The target is a bacterial DUF2188 domain-containing protein.

Target sequence: MTKYEYYVVESSFVARVGLGTTERLMPDGSWEDYPDRWEVLTSGRLLESEEQASAKARQLFELSDKRDAEDRK

Starting nanobody, numbered sequentially along the chain: QVQLQESGGGTVQPGGSLKLSCSAAPELISNIDTMGWFRQAPGQEREFVAGIYAVNGNTYYADSVKGRFTISRDNAMNAVYLQMNSVKAEDTAVYYCAALLIYRVGGSPEVVTYWGQGTQVTVSS

Folding the sequences together gives this model.
Amino acid sequence: MTKYEYYVVESSFVARVGLGTTERLMPDGSWEDYPDRWEVLTSGRLLESEEQASAKARQLFELSDKRDAEDRK
Amino acid sequence: QVQLQESGGGTVQPGGSLKLSCSAAPELISNIDTMGWFRQAPGQEREFVAGIYAVNGNTYYADSVKGRFTISRDNAMNAVYLQMNSVKAEDTAVYYCAALLIYRVGGSPEVVTYWGQGTQVTVSS
């Protein structure tokens, strides 16, 4: 089973770091490759658990949806 | 002491090719998580170009260089290379080799990045 460490990056998105992988959590619940591993590891804040990462991601997606709705005007 | 050494920079015509090299000091190798290349053009922030994972050799690229640049490694030389093909004026920058090291001692990982001094690439007609 692959072990991951989870990071919140710049209060913008949640990423996970595994052996030879770096991925970003997308709004649809999928993980997409994230090429800037340096940004995640040097600027991100390590989270305590996958559960904390999921909760944080929901918060960030809700904030992003509000900003996008306002910008569309 | 130099930890990473780049070479291969210079002037190249649009559409041309250039190969950059970077060698890592032997003492870094056992802790390297990924090696790669960044670049910085005048008036811009340093940006990621390409990387290669030490564990499996998988490569990853910024969208702006996909299909044109190739990163590779040579374990016998403790080196990584950036093959730049079909170069454009927008590729003009100082290119920096980077090594991301992770030290895992008991608890949280300690992350260190080593940078080369940079090598100039100029794309000029």

All structures and binding effects described here are computed estimates that only experiment could confirm.

The first variant combines Thr34 to His, Ser108 to Arg and Val111 to Ile, and is predicted to bind about as well as the starting nanobody. His34, in CDR1, rests against target Arg37 and Trp38 as threonine did, and Ile111, in CDR3, keeps valine's contact with target Leu41. Binder Arg108 and Pro109 newly reach target Leu46, while binder Tyr53 loses a hydrogen bond to the backbone of target Thr22. The starting design remains the current lead.

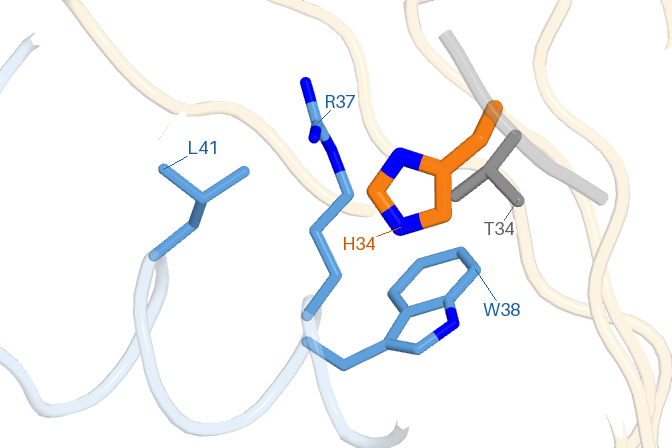
Thr34 to His near target Arg37, Trp38 and Leu41, with the old side chain gray, the new one orange and target residues blue. In every panel, a dashed line is a polar contact in that particular model; only those that persist from model to model count as bonds in the text.

The mutation Tyr103 to Leu leaves the predicted interaction essentially unchanged. Neither side chain at this CDR3 position touches the target consistently, which may explain the tolerance, although binder Phe48 and Thr113 lose some packing. It is not retained.

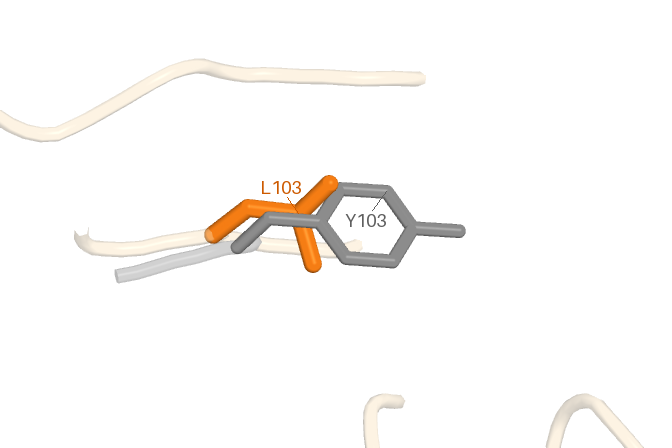
Tyr103 to Leu, with no target residue close enough to draw.

With Leu100 to Ser, the binder underperforms the current lead in the prediction. Leu100, in CDR3, lies against Trp38 and Leu41 of a target helix, and the serine variant cannot be placed reliably. A small polar side chain probably covers this hydrophobic patch poorly.

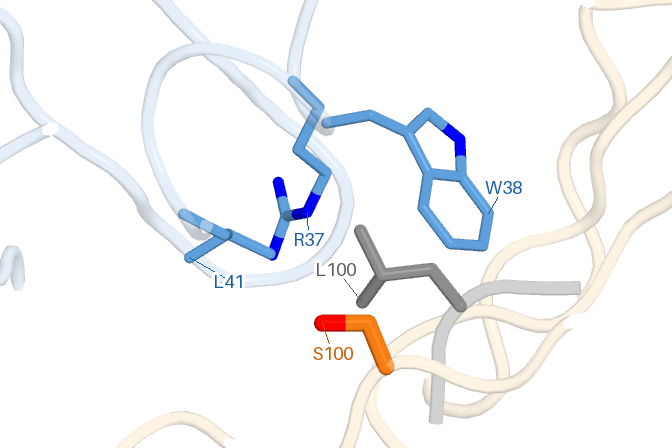
Leu100 to Ser beside target Arg37, Trp38 and Leu41.

If the binder takes on Tyr53 to Arg, its engagement with the target is expected to be impaired. This CDR2 tyrosine contacts target Gly20, Thr21 and Arg37 and hydrogen-bonds to Thr22. No dependable complex emerges with arginine, perhaps because it brings a positive charge close to target Arg37.

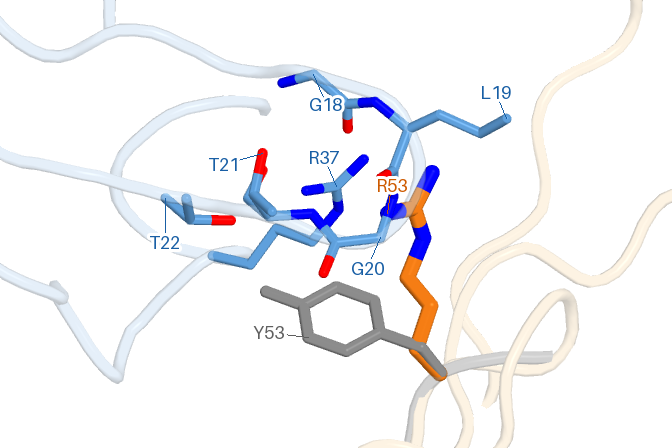
Tyr53 to Arg, superimposed on the earlier pose, with target Gly18 to Thr22 and Arg37.

Under Tyr53 to Thr, predicted affinity hardly moves. Threonine keeps the contacts with target Gly20 and Arg37 but gives up Thr21 and Thr22. Gains elsewhere may compensate: binder Thr34 hydrogen-bonds to target Arg37, binder Tyr60 bonds to the backbone of target Gly20, and binder Pro109 meets target Leu46. Tyrosine stays.

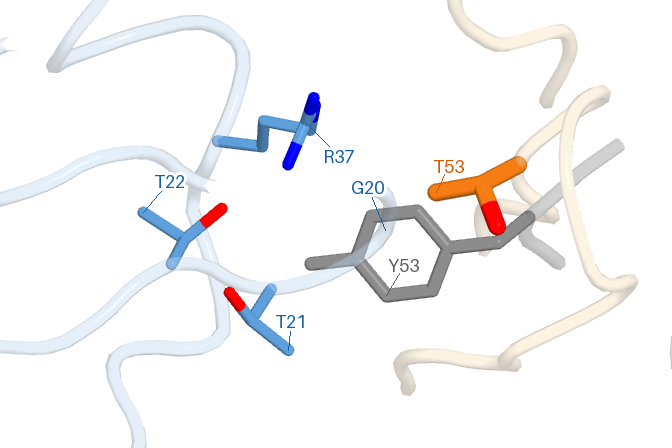
Tyr53 to Thr with target Gly20, Thr21, Thr22 and Arg37.

Against the current lead, the Asn58 to Arg variant is predicted to bind far more tightly. Asparagine at this CDR2 position has no stable partner, whereas arginine forms a salt bridge with target Asp33 and lies against Pro35. Its length and charge apparently recruit an unused acidic site. Nearby, binder Tyr53 trades its backbone hydrogen bond from target Thr22 to Pro35, binder Tyr60 reaches target Asp36, and framework Phe48 loses its contacts. This variant becomes the current lead.

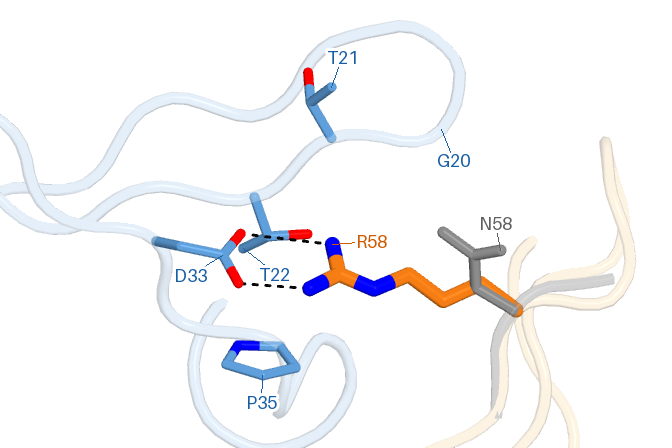
Asn58 to Arg, with the earlier binder superimposed on the variant's pose, near target Gly20 to Thr22, Asp33 and Pro35.

Together, Asp33 to Glu, Val111 to Ala and Thr113 to Ile greatly weaken the modelled interaction. In the current lead, binder Asp33 in CDR1 forms a salt bridge with target Arg37, while in CDR3 Val111 grazes target Leu41 and Thr113 contacts target Trp38. The variant has no reliable binding geometry, and the loss cannot be assigned to any one mutation.

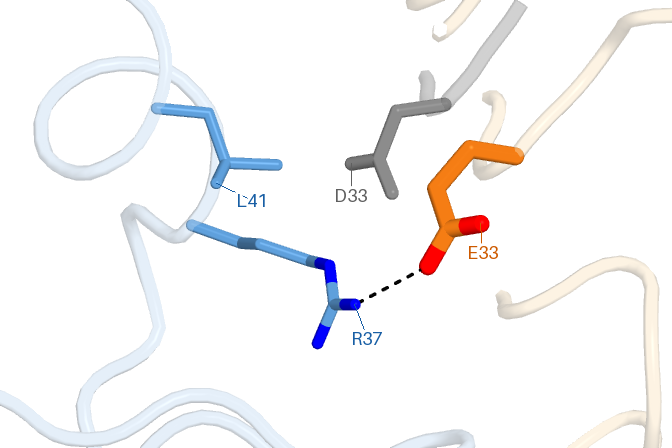
Binder Asp33 to Glu beside target Arg37 and Leu41.

Assessed by prediction, Arg104 to Met falls far short of the current lead. This CDR3 arginine forms a salt bridge with target Glu5 in the starting design but only brushes it in the current lead; methionine makes no lasting contact. Binder Val55 also leaves target Leu19, among other rearrangements. Losing a favorable charge near Glu5 may matter, though so faint a contact does not fully explain the effect.

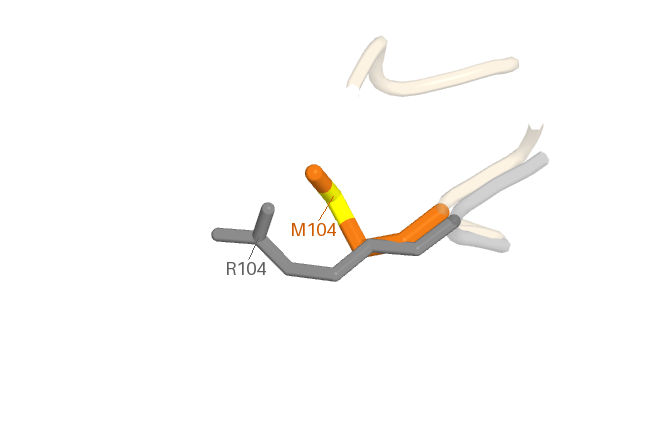
Arg104 to Met, with the earlier binder superimposed on the variant's pose and no target residue close enough to draw.

Should the binder acquire Arg58 to Gln, Leu100 to Ala and Arg104 to Tyr, its engagement is expected to suffer severely. The variant cannot be positioned with confidence. It removes the charges facing target Asp33 and Glu5 and shrinks the cover over target Trp38 and Leu41, any of which could contribute.

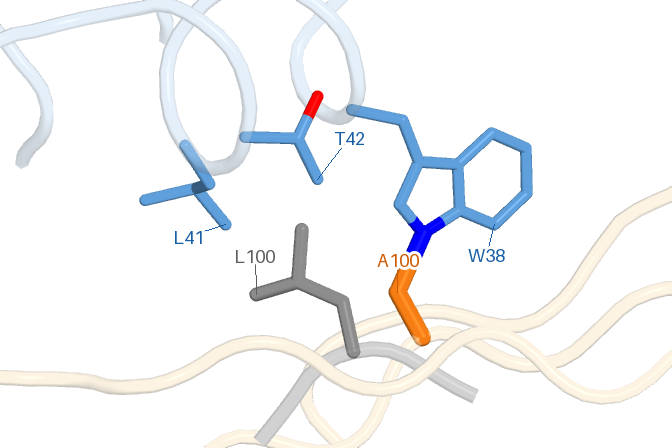
Leu100 to Ala near target Trp38, Leu41 and Thr42.

Under Thr113 to Val, computed affinity moves upward. Both side chains sit against target Trp38 and are similar in shape, but valine carries a methyl in place of the hydroxyl. A fully nonpolar surface plausibly suits the indole ring better. Val113 joins Arg58 in the current lead.

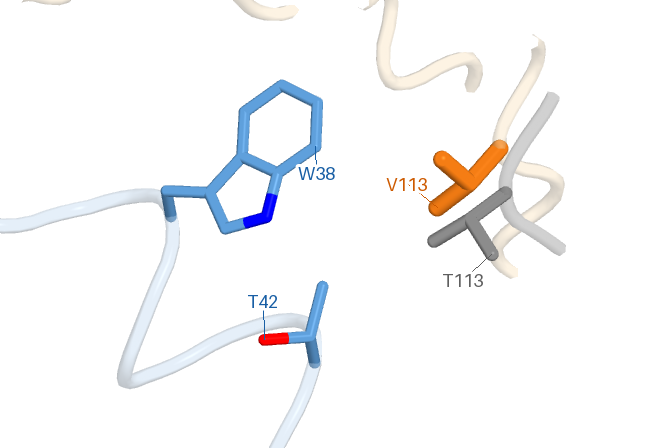
Thr113 to Val beside target Trp38 and Thr42.

The variant carrying Met35 to Leu, Ala98 to Ile and Leu100 to Glu is predicted to bind much more weakly than the current lead. Met35 in CDR1 skims target Trp38, Ala98 in CDR3 lies against it, and Leu100 covers both it and target Leu41. No trustworthy arrangement is found for the variant. Crowding by isoleucine and a charge on the hydrophobic patch are possible causes that are not separated here.

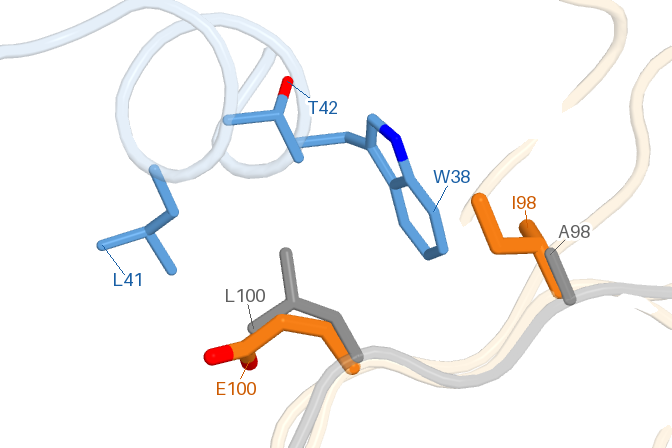
Leu100 to Glu and Ala98 to Ile, superimposed on the earlier pose, with target Trp38, Leu41 and Thr42.

The effect of Gly51 to Thr is to weaken the predicted interaction. Glycine at this CDR2 position makes no steady contact, while threonine both touches and hydrogen-bonds to target Trp38. However, binder Tyr60 moves from target Asp36 to target Asp33, and binder Tyr53 and Arg58 lose their hold on target Pro35. In these surroundings, the new contacts may not repay the disturbance, and the mutation is set aside.

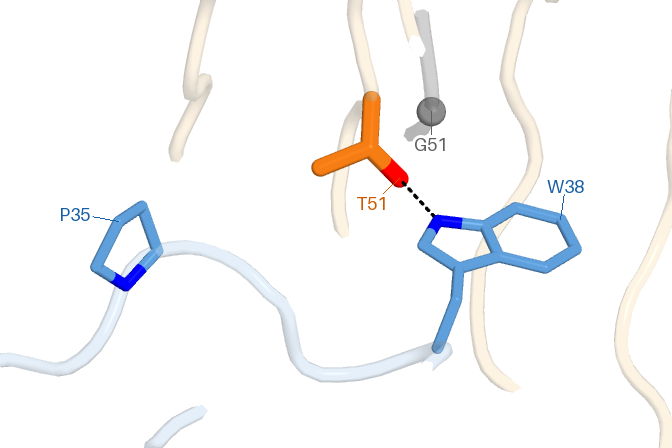
Gly51 to Thr with target Pro35 and Trp38.

With Tyr53 to Ser, the binder is computed to perform far below the current lead. Serine only grazes target Gly20, giving up the ring's contacts with Thr21 and Arg37 and the hydrogen bonds to Thr22 and the Pro35 backbone. The binder shifts on the target, and its Arg58 leaves target Pro35. Since threonine was tolerated in the starting design, serine may simply offer too little surface, or the current lead may depend more on tyrosine.

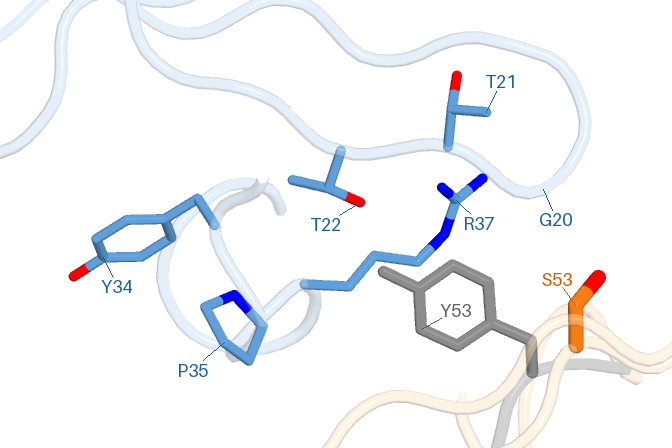
Tyr53 to Ser among target Gly20 to Thr22, Tyr34, Pro35 and Arg37.

If the binder takes on Pro109 to Arg, its engagement is predicted to be greatly impaired. This CDR3 proline rests against target Glu5 and Leu46. Arginine gains a salt bridge with Glu5 and a hydrogen bond to target Tyr7 but abandons Leu46, while binder Trp115 leaves target Trp38 and binder Arg58 leaves target Pro35. Proline's rigidity and nonpolar contact may be worth more than these exposed polar interactions.

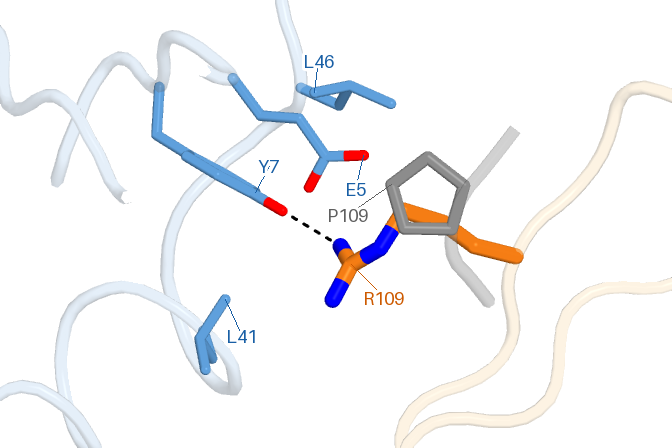
Pro109 to Arg with target Glu5, Tyr7, Leu41 and Leu46.

Under Gly36 to Leu, Tyr53 to Leu and Pro109 to Ile, predicted affinity drops sharply. The variant yields no convincing complex. It adds bulk where Gly36 in CDR1 just reaches target Trp38, removes the hydrogen-bonding ability of binder Tyr53, and replaces the proline facing target Glu5 and Leu46. Their individual costs are unknown.

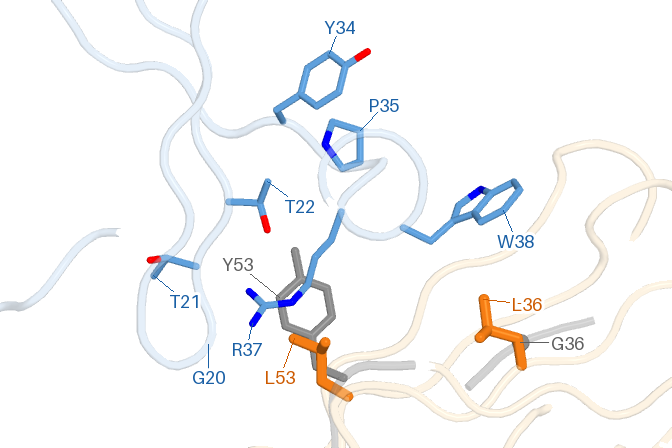
Tyr53 to Leu and Gly36 to Leu near target Gly20 to Thr22, Tyr34, Pro35, Arg37 and Trp38.

Compared with the current lead, the Tyr60 to Ile variant is expected to bind more weakly. This CDR2 tyrosine spans target Pro35, Asp36 and Trp38 and hydrogen-bonds to the Trp38 backbone. Isoleucine touches only target Asp33 and Pro35. Framework Phe38 and Phe48 pick up contacts on the same target loop, but these apparently do not replace the lost connection to Trp38.

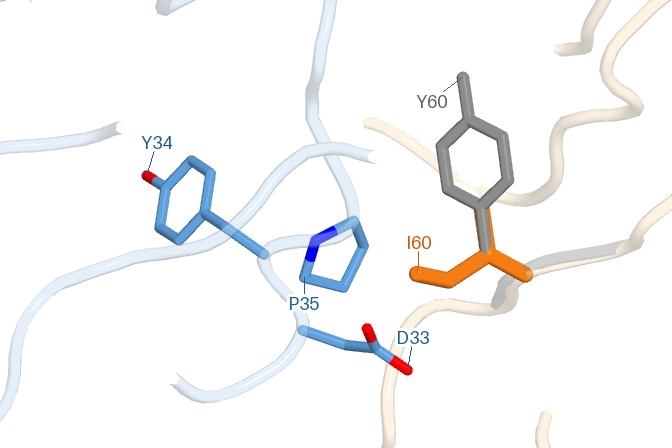
Tyr60 to Ile, with the earlier binder superimposed on the variant's pose, beside target Asp33, Tyr34 and Pro35.

In combination, Gly51 to Thr, Tyr60 to Gly and Ser108 to Leu strengthen the predicted interaction. Thr51 again touches and hydrogen-bonds to target Trp38, Gly60 only brushes target Pro35, and Leu108 makes light contact with target Leu46 where serine had none. Binder Phe48 now lies across target Pro35, Asp36 and Trp38, although binder Tyr53 and Arg58 release Pro35. Because Thr51 alone was unfavorable, removing the tyrosine may make room for it and Phe48, but no variant isolates that explanation. All three mutations enter the current lead.

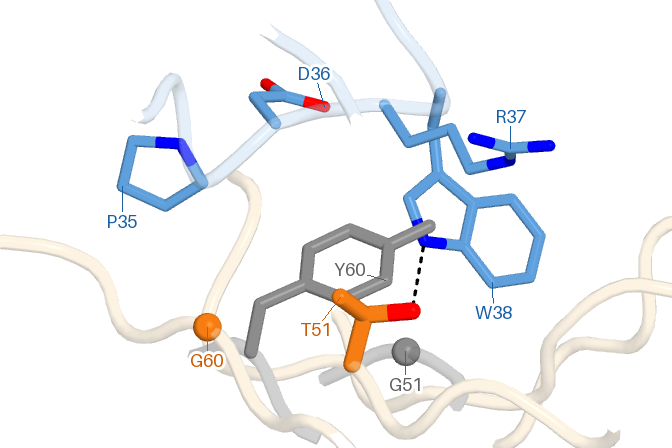
Tyr60 to Gly and Gly51 to Thr with target Pro35, Asp36, Arg37 and Trp38.

With Leu108 to Val, the binder performs like the current lead in the prediction. The shorter side chain loses the slight contact with target Leu46, suggesting that this contact contributes little. Leucine is kept.

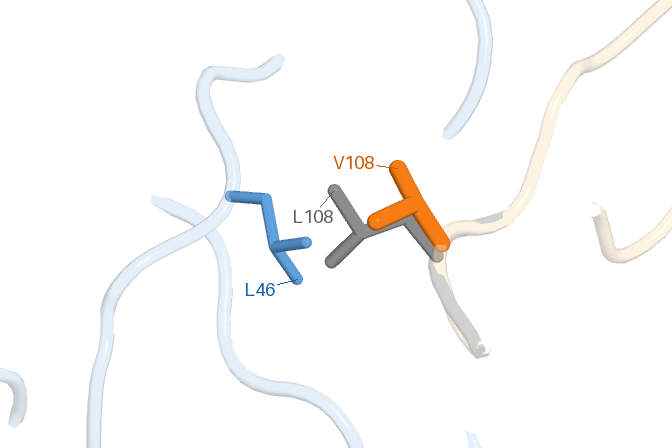
Leu108 to Val beside target Leu46.

If the binder adopts Tyr53 to Arg, Arg58 to Tyr and Gly107 to Ala, its engagement is expected to be badly impaired. No reliable placement results. In the current lead, Arg58 pairs with target Asp33 and hydrogen-bonds to target Thr21 and the Gly20 backbone, Tyr53 occupies the adjoining surface, and Gly107 in CDR3 grazes target Glu5. Disrupting the CDR2 network is a plausible cause, though the mutations are not separated.

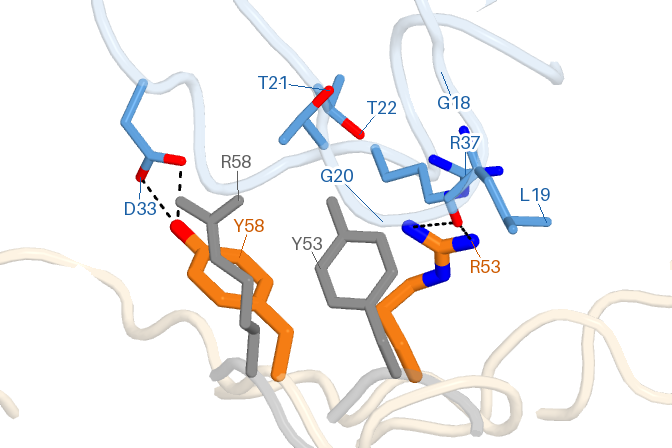
Tyr53 to Arg and Arg58 to Tyr with target Gly18 to Thr22, Asp33 and Arg37.

The best design overall carries Gly51 to Thr, Asn58 to Arg, Tyr60 to Gly, Ser108 to Leu and Thr113 to Val. It has a confidently modelled interface and is predicted to bind far better than the starting nanobody.

Final sequence: QVQLQESGGGTVQPGGSLKLSCSAAPELISNIDTMGWFRQAPGQEREFVATIYAVNGRTGYADSVKGRFTISRDNAMNAVYLQMNSVKAEDTAVYYCAALLIYRVGGLPEVVVYWGQGTQVTVSS

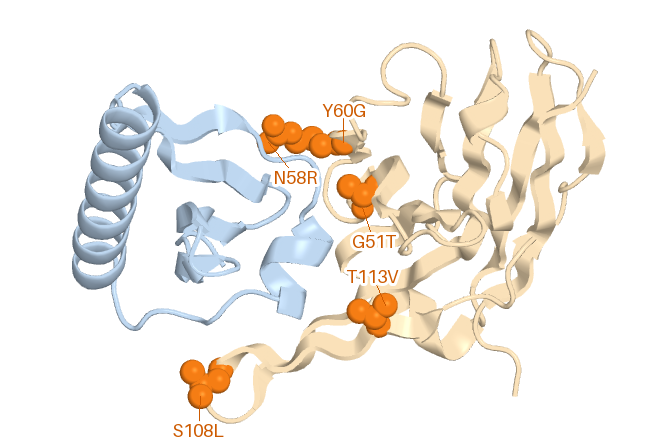
The final complex, with the target pale blue, the binder pale orange and side chains that differ from the start as orange spheres.

The predictions favor a largely nonpolar enclosure for target Trp38, built from binder Thr34, Phe38, Phe48, Ala98, Leu100 and Val113, with Leu100 also covering target Leu41. Thr51 adds a hydrogen bond to the tryptophan, but is favored only in the company of Gly60 and Leu108. Around this center, they favor complementary charges: binder Arg58 for target Asp33, binder Asp33 for target Arg37 and binder Arg104 for target Glu5. Binder Tyr53, Val55 and Asn56 hold the target stretch from Leu19 to Thr22 through packing and hydrogen bonds, and binder Pro109 fits against target Glu5 and Leu46. Binder positions 103 and 108 appear more tolerant.

The predictions disfavor a small polar residue at binder position 100, arginine or serine at 53, methionine at 104, arginine at 109, and isoleucine as a lone replacement for Tyr60. They reward a new salt bridge or hydrogen bond only when the surrounding interface appears able to accommodate it.